Side-chain changes in a minibinder against a DNA-binding response regulator

The target was a DNA-binding response regulator, or one domain of it: MPDALISEVEDYKSLYKLILNEELDLAIMDVNMPNGTVQEAIDYIKIRQPELKILIFSSQDEELYGMRYLKMGAGGYLSKQSSTEVIEAALTAMLTKGRYVSEQVKEAILLESLTGTAKTSPFEALSDRELQIANKLAEGLPLKEISNQLNLHSSTISTYKNRLFEKLKIRSIPELVEILRMYNQ

The starting binder was: NKKLDTYMDILLYALFKLIKKKLKKRGILKRVVIVTKNAEKARKMAPNTEKLKKEAEKEVEKLKKSQ

The two are predicted to dock like this:
Amino acid sequence: MPDALISEVEDYKSLYKLILNEELDLAIMDVNMPNGTVQEAIDYIKIRQPELKILIFSSQDEELYGMRYLKMGAGGYLSKQSSTEVIEAALTAMLTKGRYVSEQVKEAILLESLTGTAKTSPFEALSDRELQIANKLAEGLPLKEISNQLNLHSSTISTYKNRLFEKLKIRSIPELVEILRMYNQ
Amino acid sequence: NKKLDTYMDILLYALFKLIKKKLKKRGILKRVVIVTKNAEKARKMAPNTEKLKKEAEKEVEKLKKSQ
């Protein structure tokens, strides 16, 4: 039988079924998952097992996404670009304290606290997919390449592009590059 | 890059097994779910935790440099 202390699921439906049947201490969650979003999963966990701690483990850029997932209610964010030592530290912190925040994100939180107001980014209005596509467009990737990399139809990419452009109130890739540059510094 | 993602999931699983073993000696037992589309592959490919950790680290570094 599988080790009762470790479970593995490959989609959100299976995660929700497991949460309904088992009390869990930690969920380590990839963002690149079919048929749903990590935000929906975090919201589900908050309702069903609010003490379940959440570590996001993602290839996304920590500078753009780290605070985003913490604000959604994750206990930690761990980049797939991390060294072995960082991964070990993050896992240990999550298993012992239920929280892991990188030094870079700690500094952002402290600055926000000292200024008395949250820095508001227009990117907070974007869905996870919209932000992912915005970053790839800003890299200069054509829609076909983005479609191949994300395993999404080109028409779906175009729909997300239109939505994110509307939300950011821009009309072009150069405008997207400029707004990303403004808020990444 | 699907190949790098897969090896990072393997590395995470291997490191988690090592850390779980260390924390169990301290009396810390936690129920954990790993949520990734590579979960079964990562579990099957991480049979020897310490050796696989080193091999996964080598593959990850190789893949990062080839980008």

All structures and all shifts in binding described here came from computation, and none was measured.

With glutamine in place of the binder's Asp5, predicted binding went down. Asp5, in the first helix, had formed a salt bridge with target Lys80 while lying near the like-charged target Asp30. Glutamine rested against target Ser59 instead. A neutral amide removes the repulsion and the attraction together, and the result suggested that the attraction was worth more. The starting design remained the baseline, the best so far and the parent of the next mutant.

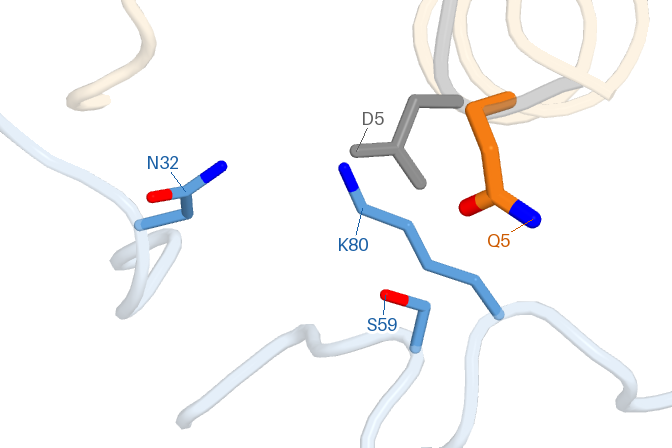
Glutamine (orange) in place of binder Asp5 (gray), with target Asn32, Ser59 and Lys80 in blue. These views use one predicted model apiece and draw its polar contacts as dashes; only those that persist from model to model count as bonds in the text.

Glutamate in place of Leu12 left the baseline as by far the better predicted binder. This first-helix leucine had nestled against target Ile28, Phe57 and Leu91. Glutamate abandoned that hydrophobic patch and paired with target Lys80, close to target Asp30. The binder shifted, and its Asp9 lost its own salt bridge to that lysine. Burying a charge among nonpolar side chains is costly, which probably drove the rearrangement.

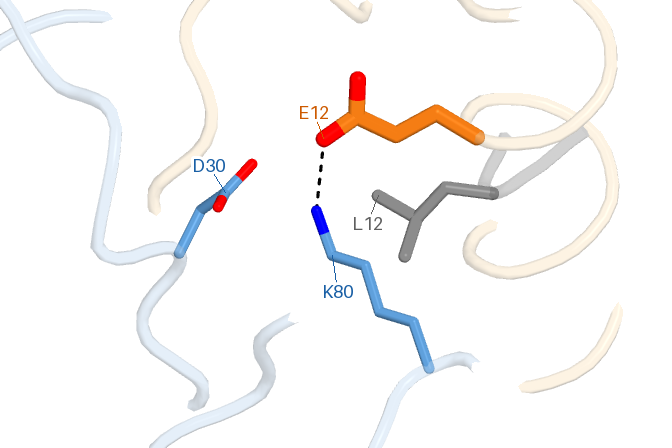
Glutamate in place of binder Leu12, with the old binder overlaid on the new pose and target Asp30 and Lys80 drawn.

The mutant with leucine in place of Met8, set against the baseline, was a weaker binder in the prediction. From the first helix, methionine had reached both Phe57 and Lys80 of the target, whereas leucine touched only the lysine. Binder Leu12 also lost target Ile28, although binder Thr36 gained a hydrogen bond to target Asp30. The shorter, branched leucine seemed to lack methionine's reach.

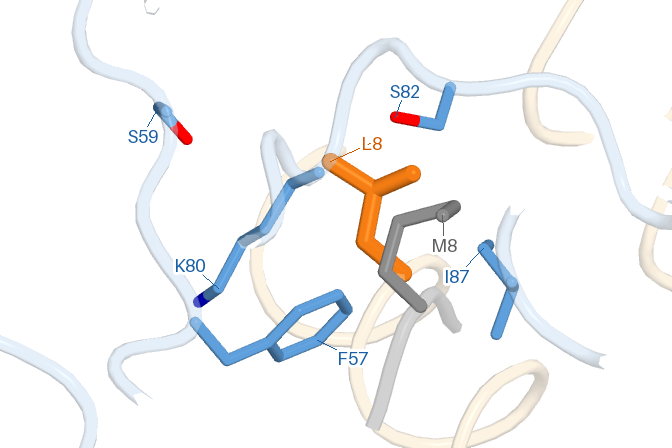
Leucine in place of binder Met8, among target Phe57, Ser59, Lys80, Ser82 and Ile87.

With glutamate in place of Met8, the modelled complex held together far less tightly than the baseline's. Glutamate stayed against target Lys80 and hydrogen-bonded to target Ser59, but the contact with target Phe57 disappeared. Leucine had lost that contact at a smaller cost, so the further penalty plausibly came from putting a charge beside the hydrophobic patch.

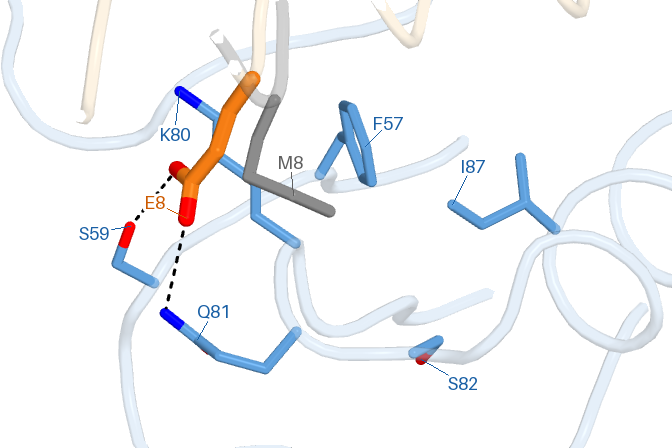
Glutamate in place of binder Met8, with nearby target residues including Phe57, Ser59 and Lys80.

Histidine in place of Lys41 was a predicted loss for binding. Neither residue made lasting contact with the target from this second-helix position. Even so, the binder settled differently, bringing its Leu11 onto target Ile28 and Phe57 and taking its Met8 and Asp9 away from target Lys80. The local contacts did not explain why.

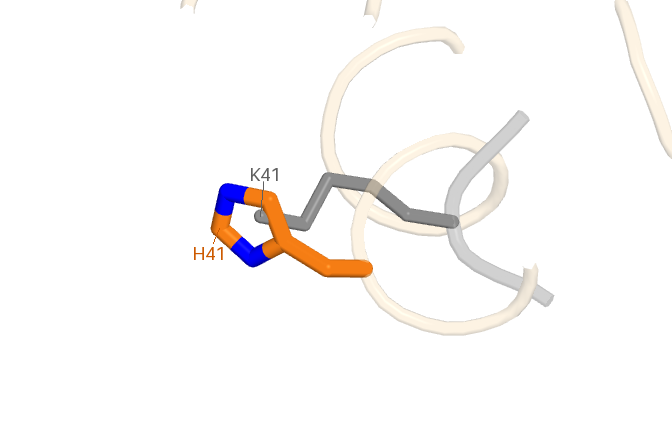
Histidine in place of binder Lys41, with no target residue near enough to draw.

The mutant with isoleucine in place of Glu57 was computed to perform on par with the baseline. The glutamate, in the third helix, had both leaned on target Thr84 and hydrogen-bonded to it. Isoleucine kept only the packing, so the bond apparently added little, as is common where water can substitute for a partner. The change was not kept.

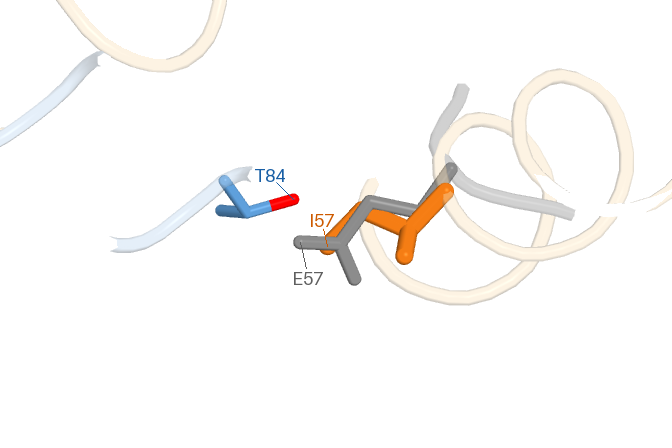
Isoleucine in place of binder Glu57, beside target Thr84.

With arginine in place of Lys37, predicted binding stayed about level. The lysine, in the loop after the binder's strand, had only grazed target Glu10, Asn32 and Met33. Arginine hydrogen-bonded to the backbone of target Asn32 and lay against target Pro34. Those gains may have been offset by the cost of ordering a long, flexible side chain, and the baseline stood.

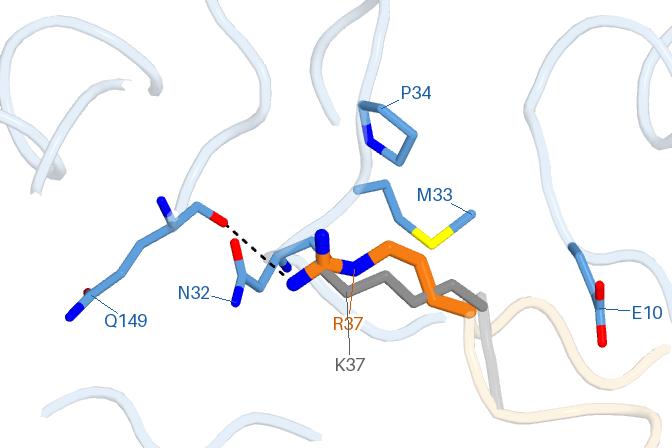
Arginine in place of binder Lys37, with target Glu10, Asn32, Met33, Pro34 and Gln149.

When histidine went in place of Thr36, the baseline remained the better predicted binder. This strand residue paired with target Val9 through its backbone. Histidine preserved that pairing and added packing and a hydrogen bond with target Asp30. Elsewhere, however, binder Tyr13 came off target Ile6, and binder Lys64 lost its hydrogen bond to target Gln81. Fitting the ring in may have loosened other parts of the interface.

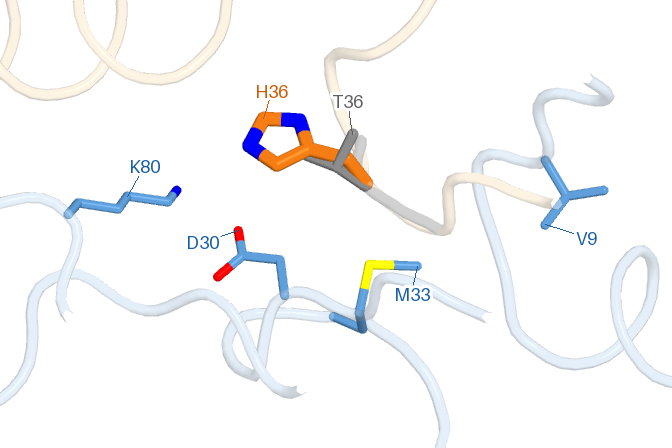
Histidine in place of binder Thr36, near target Val9, Asp30, Met33 and Lys80.

Compared with the baseline, the mutant with lysine in place of Leu23 was predicted to be a much weaker binder. Leu23, late in the first helix, had covered target Leu95 and Thr96, while lysine found no stable partner. The binder moved, and its Met8 and Asp9 lost their hold on target Lys80. The leucine probably served as a nonpolar anchor that helped position the whole helix.

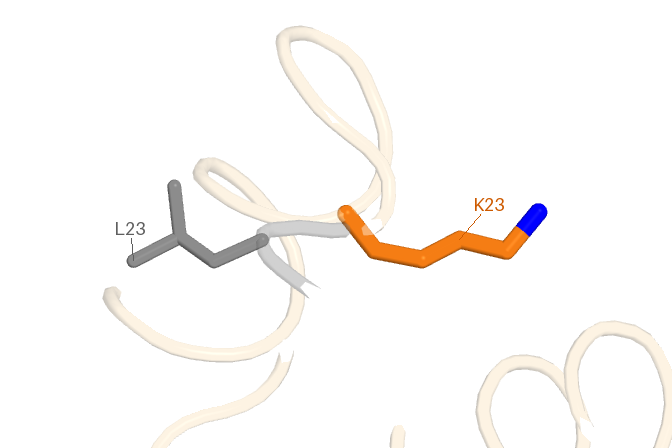
Lysine in place of binder Leu23, with the old binder overlaid on the new pose and no target residue within drawing range.

Tryptophan in place of Thr36 gave a complex expected to be less tight than the baseline's. The backbone pairing with target Val9 survived, and the indole reached target Asp30 and Phe57. Meanwhile binder Leu12 lost target Ile28, and binder Glu57 lost its hydrogen bond to target Thr84. Both rings tried here had gained contacts locally and shed them elsewhere, suggesting that the site suited a small side chain.

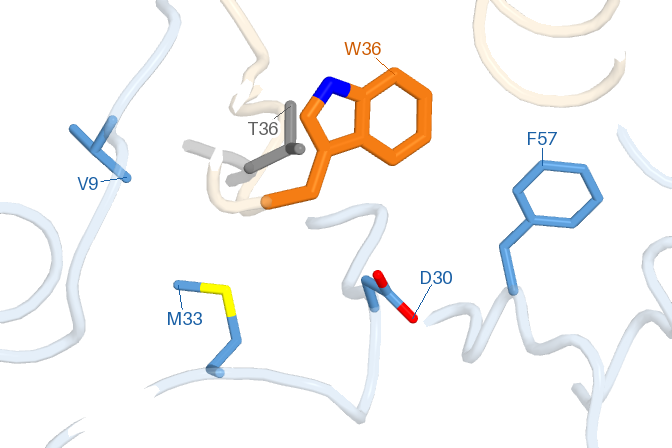
Tryptophan in place of binder Thr36, near target Val9, Asp30, Met33 and Phe57.

Phenylalanine in place of Leu11 was a setback for computed binding. The first-helix leucine had merely brushed target Thr84 and Ile87, and phenylalanine pressed against target Phe57 and Ile87. But packing was lost between binder Leu15 and target Thr84, binder Tyr13 and target Ile6, and binder Arg43 and target Glu8. Added bulk again seemed to disturb the wider fit.

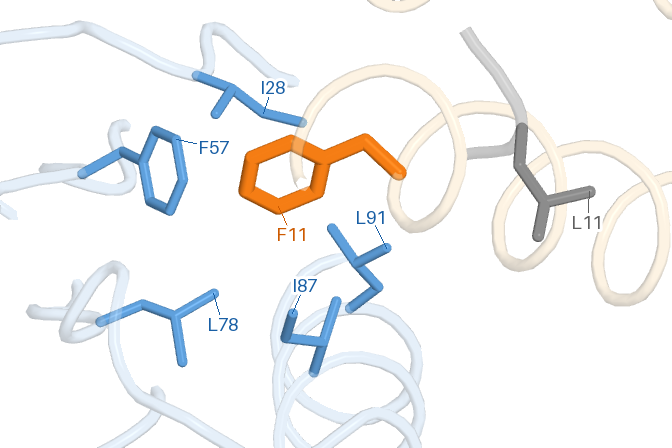
Phenylalanine in place of binder Leu11, with the old binder overlaid on the new pose, among target Ile28, Phe57, Leu78, Ile87 and Leu91.

The mutant with arginine in place of Leu15 fared worse than the baseline in the prediction. Leucine, midway along the first helix, had lain across target Thr84, Ile87 and Glu88. Arginine retained only Ile87 of these and hydrogen-bonded to the backbone of target Ser82, while binder Leu12 slipped off target Ile28. The new polar bond apparently could not repay the lost packing.

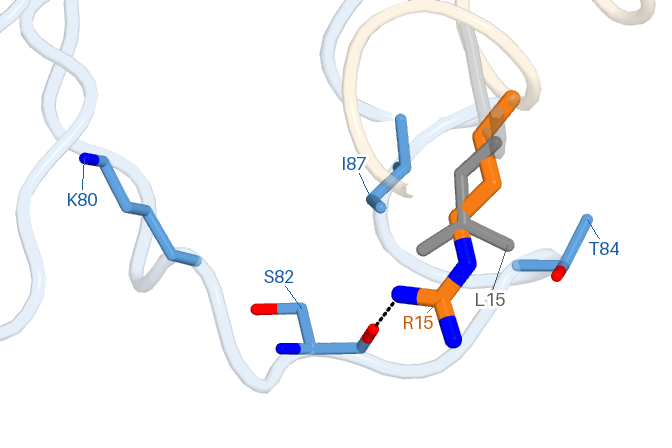
Arginine in place of binder Leu15, with the old binder overlaid on the new pose, beside target Lys80, Ser82, Thr84 and Ile87.

With asparagine in place of Lys41, predicted binding fell. Lysine had made no sustained contact, and asparagine only skimmed target Glu10, so the contacts gave no explanation. Both asparagine and histidine favor helices less than lysine does, making a less stable second helix one possible reason for the two results.

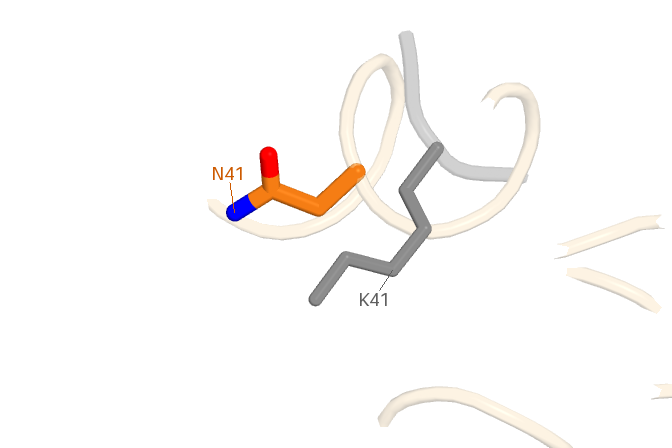
Asparagine in place of binder Lys41, with no target residue close enough to show.

Once alanine stood in place of Phe16, the baseline was outperformed in predicted binding. The first-helix phenylalanine had packed against target Ile6 and Leu95, whereas alanine scarcely reached target Ile6 and Leu91. In exchange, binder Leu11 engaged target Ile87 and binder Lys17 engaged target Ile6. The ring may have been propping the helix away from the target, so that removing it let its neighbors settle. This mutant became the baseline.

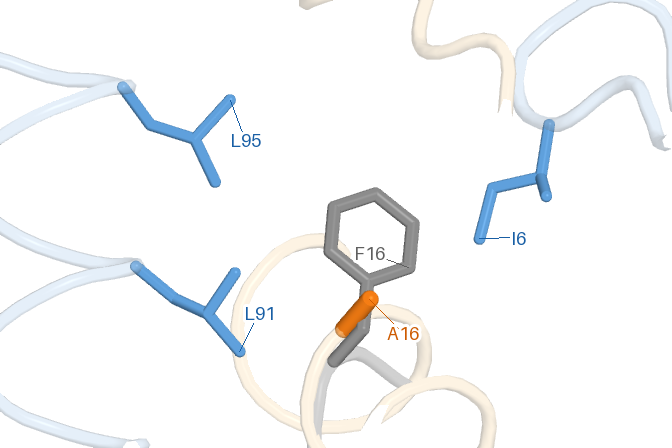
Alanine in place of binder Phe16, with target Ile6, Leu91 and Leu95.

Leucine in place of Met8, now set against the baseline carrying Ala16, gave a roughly equivalent binder in the prediction. As before, leucine kept target Lys80 and lost target Phe57. Binder Leu11 also lost target Ile87, but binder Val35 and Lys37 picked up target Tyr12 and Met33, respectively, perhaps in compensation. The cost of this change thus appeared to depend on the surrounding sequence. Methionine was retained.

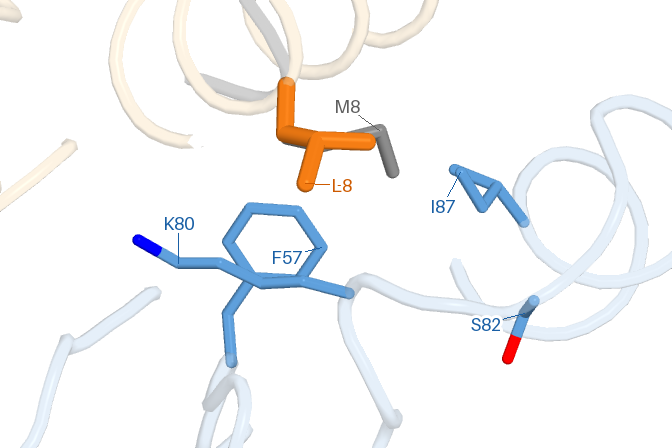
Leucine in place of binder Met8, near target Phe57, Lys80, Ser82 and Ile87.

With leucine in place of Ala42, the modelled complex bound more tightly than the baseline's. Alanine, in the second helix, had made no consistent contact, while leucine reached target Glu8. Binder Leu12, Val35 and Lys37 gained packing with target Ile87, Tyr12 and Met33, respectively, though binder Leu15 left target Glu88 and binder Glu40 lost a hydrogen bond to target Glu10. Glutamate has a nonpolar stem beneath its charge, and leucine may have filled a gap beside it. The change joined Ala16 in the baseline.

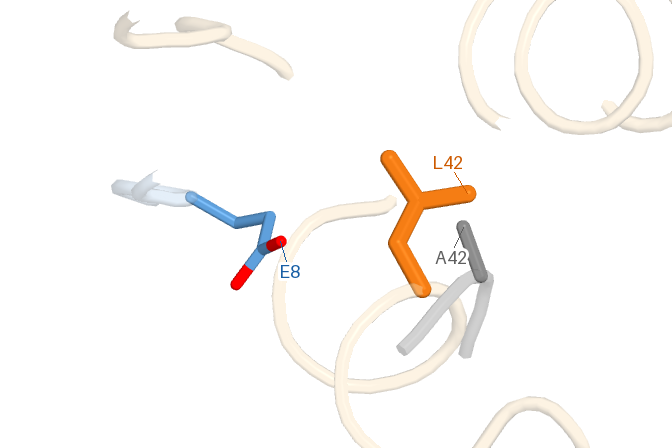
Leucine in place of binder Ala42, beside target Glu8.

Leucine in place of Val32 was essentially neutral for predicted binding. This strand position kept its backbone hydrogen bonds to target Leu5 and Ser7 and its packing against target Leu26, while trading target Ile28 for target Leu95. Binder Arg43 also gained a salt bridge with target Glu8. One nonpolar contact seemingly stood in for another, and valine stayed in the baseline.

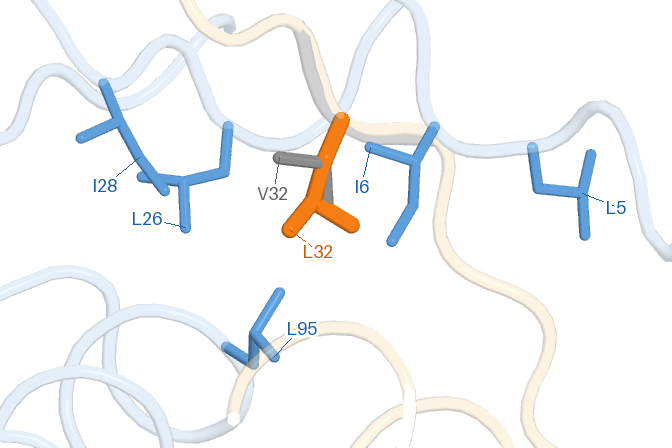
Leucine in place of binder Val32, among target Leu5, Ile6, Leu26, Ile28 and Leu95.

The mutant with phenylalanine in place of Tyr13 was predicted to do about as well as the baseline. The ring, on the first helix, still lay against target Ile6 and Glu8, but without its hydroxyl it made no hydrogen bond to the glutamate. Binder Asp5 also drew away from target Lys80 and Asp30, and binder Leu12 from target Ile87. The ring appeared to matter more than the hydroxyl. Tyrosine was kept.

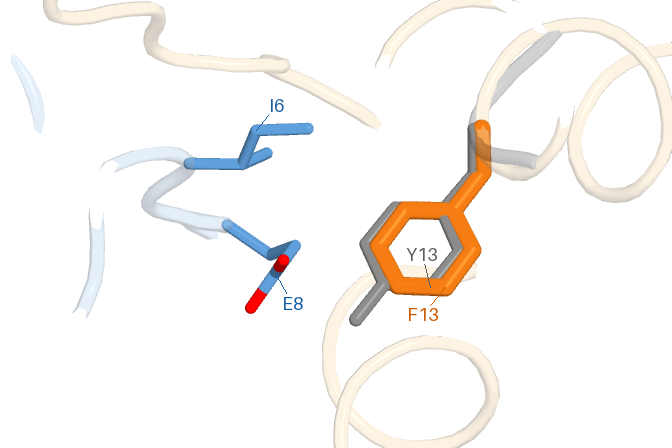
Phenylalanine in place of binder Tyr13, with target Ile6 and Glu8.

The best design overall carried alanine in place of Phe16 and leucine in place of Ala42, and was predicted to bind far better than the start, with a confidently modelled interface. Its sequence was: NKKLDTYMDILLYALAKLIKKKLKKRGILKRVVIVTKNAEKLRKMAPNTEKLKKEAEKEVEKLKKSQ

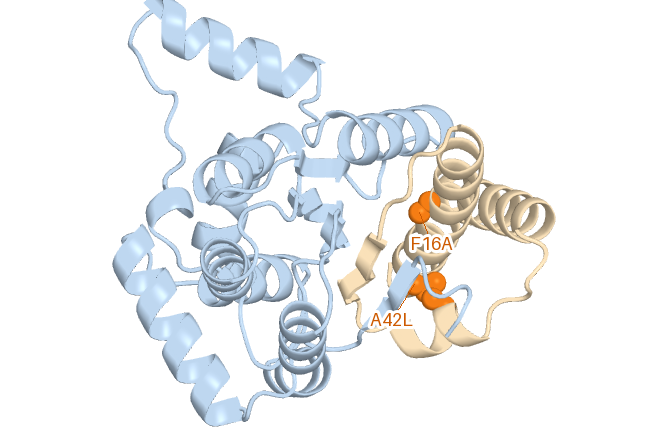
The whole final complex, with the target in pale blue, the binder in pale orange and the binder's Ala16 and Leu42 side chains as orange spheres.

Taken together, the predictions favored a binder that combined a paired strand with a closely seated helix. The binder's strand, Arg31 to Thr36, made backbone hydrogen bonds with target Leu5, Ser7 and Val9 on one side and target Asp25, Leu26, Ile28 and Asp30 on the other. Binder Val33 and Val35 supplied nonpolar packing, though neither was varied. Valine or leucine served at position 32, and threonine was preferred to a ring at 36.

On the binder's first helix, the predictions favored leucines at 12, 15 and 23, facing the target surface around Ile28, Phe57, Ile87, Leu91 and Leu95. They also favored a nonpolar residue at 8, the small alanine at 16, and aspartate at 5, which joined binder Asp9 in pairing with target Lys80. Either aromatic ring tried served at 13. In the second helix, leucine at 42 was preferred beside target Glu8, as was lysine at 41 for unclear reasons, while positions 37 and 57 tolerated the changes tried.

The things to avoid, by these predictions, were charges at binder positions 8, 12, 15 and 23 and bulky rings at 11, 16 and 36. A new contact at the changed residue was a poor guide by itself, and had to be weighed against what the rest of the interface gained or gave up.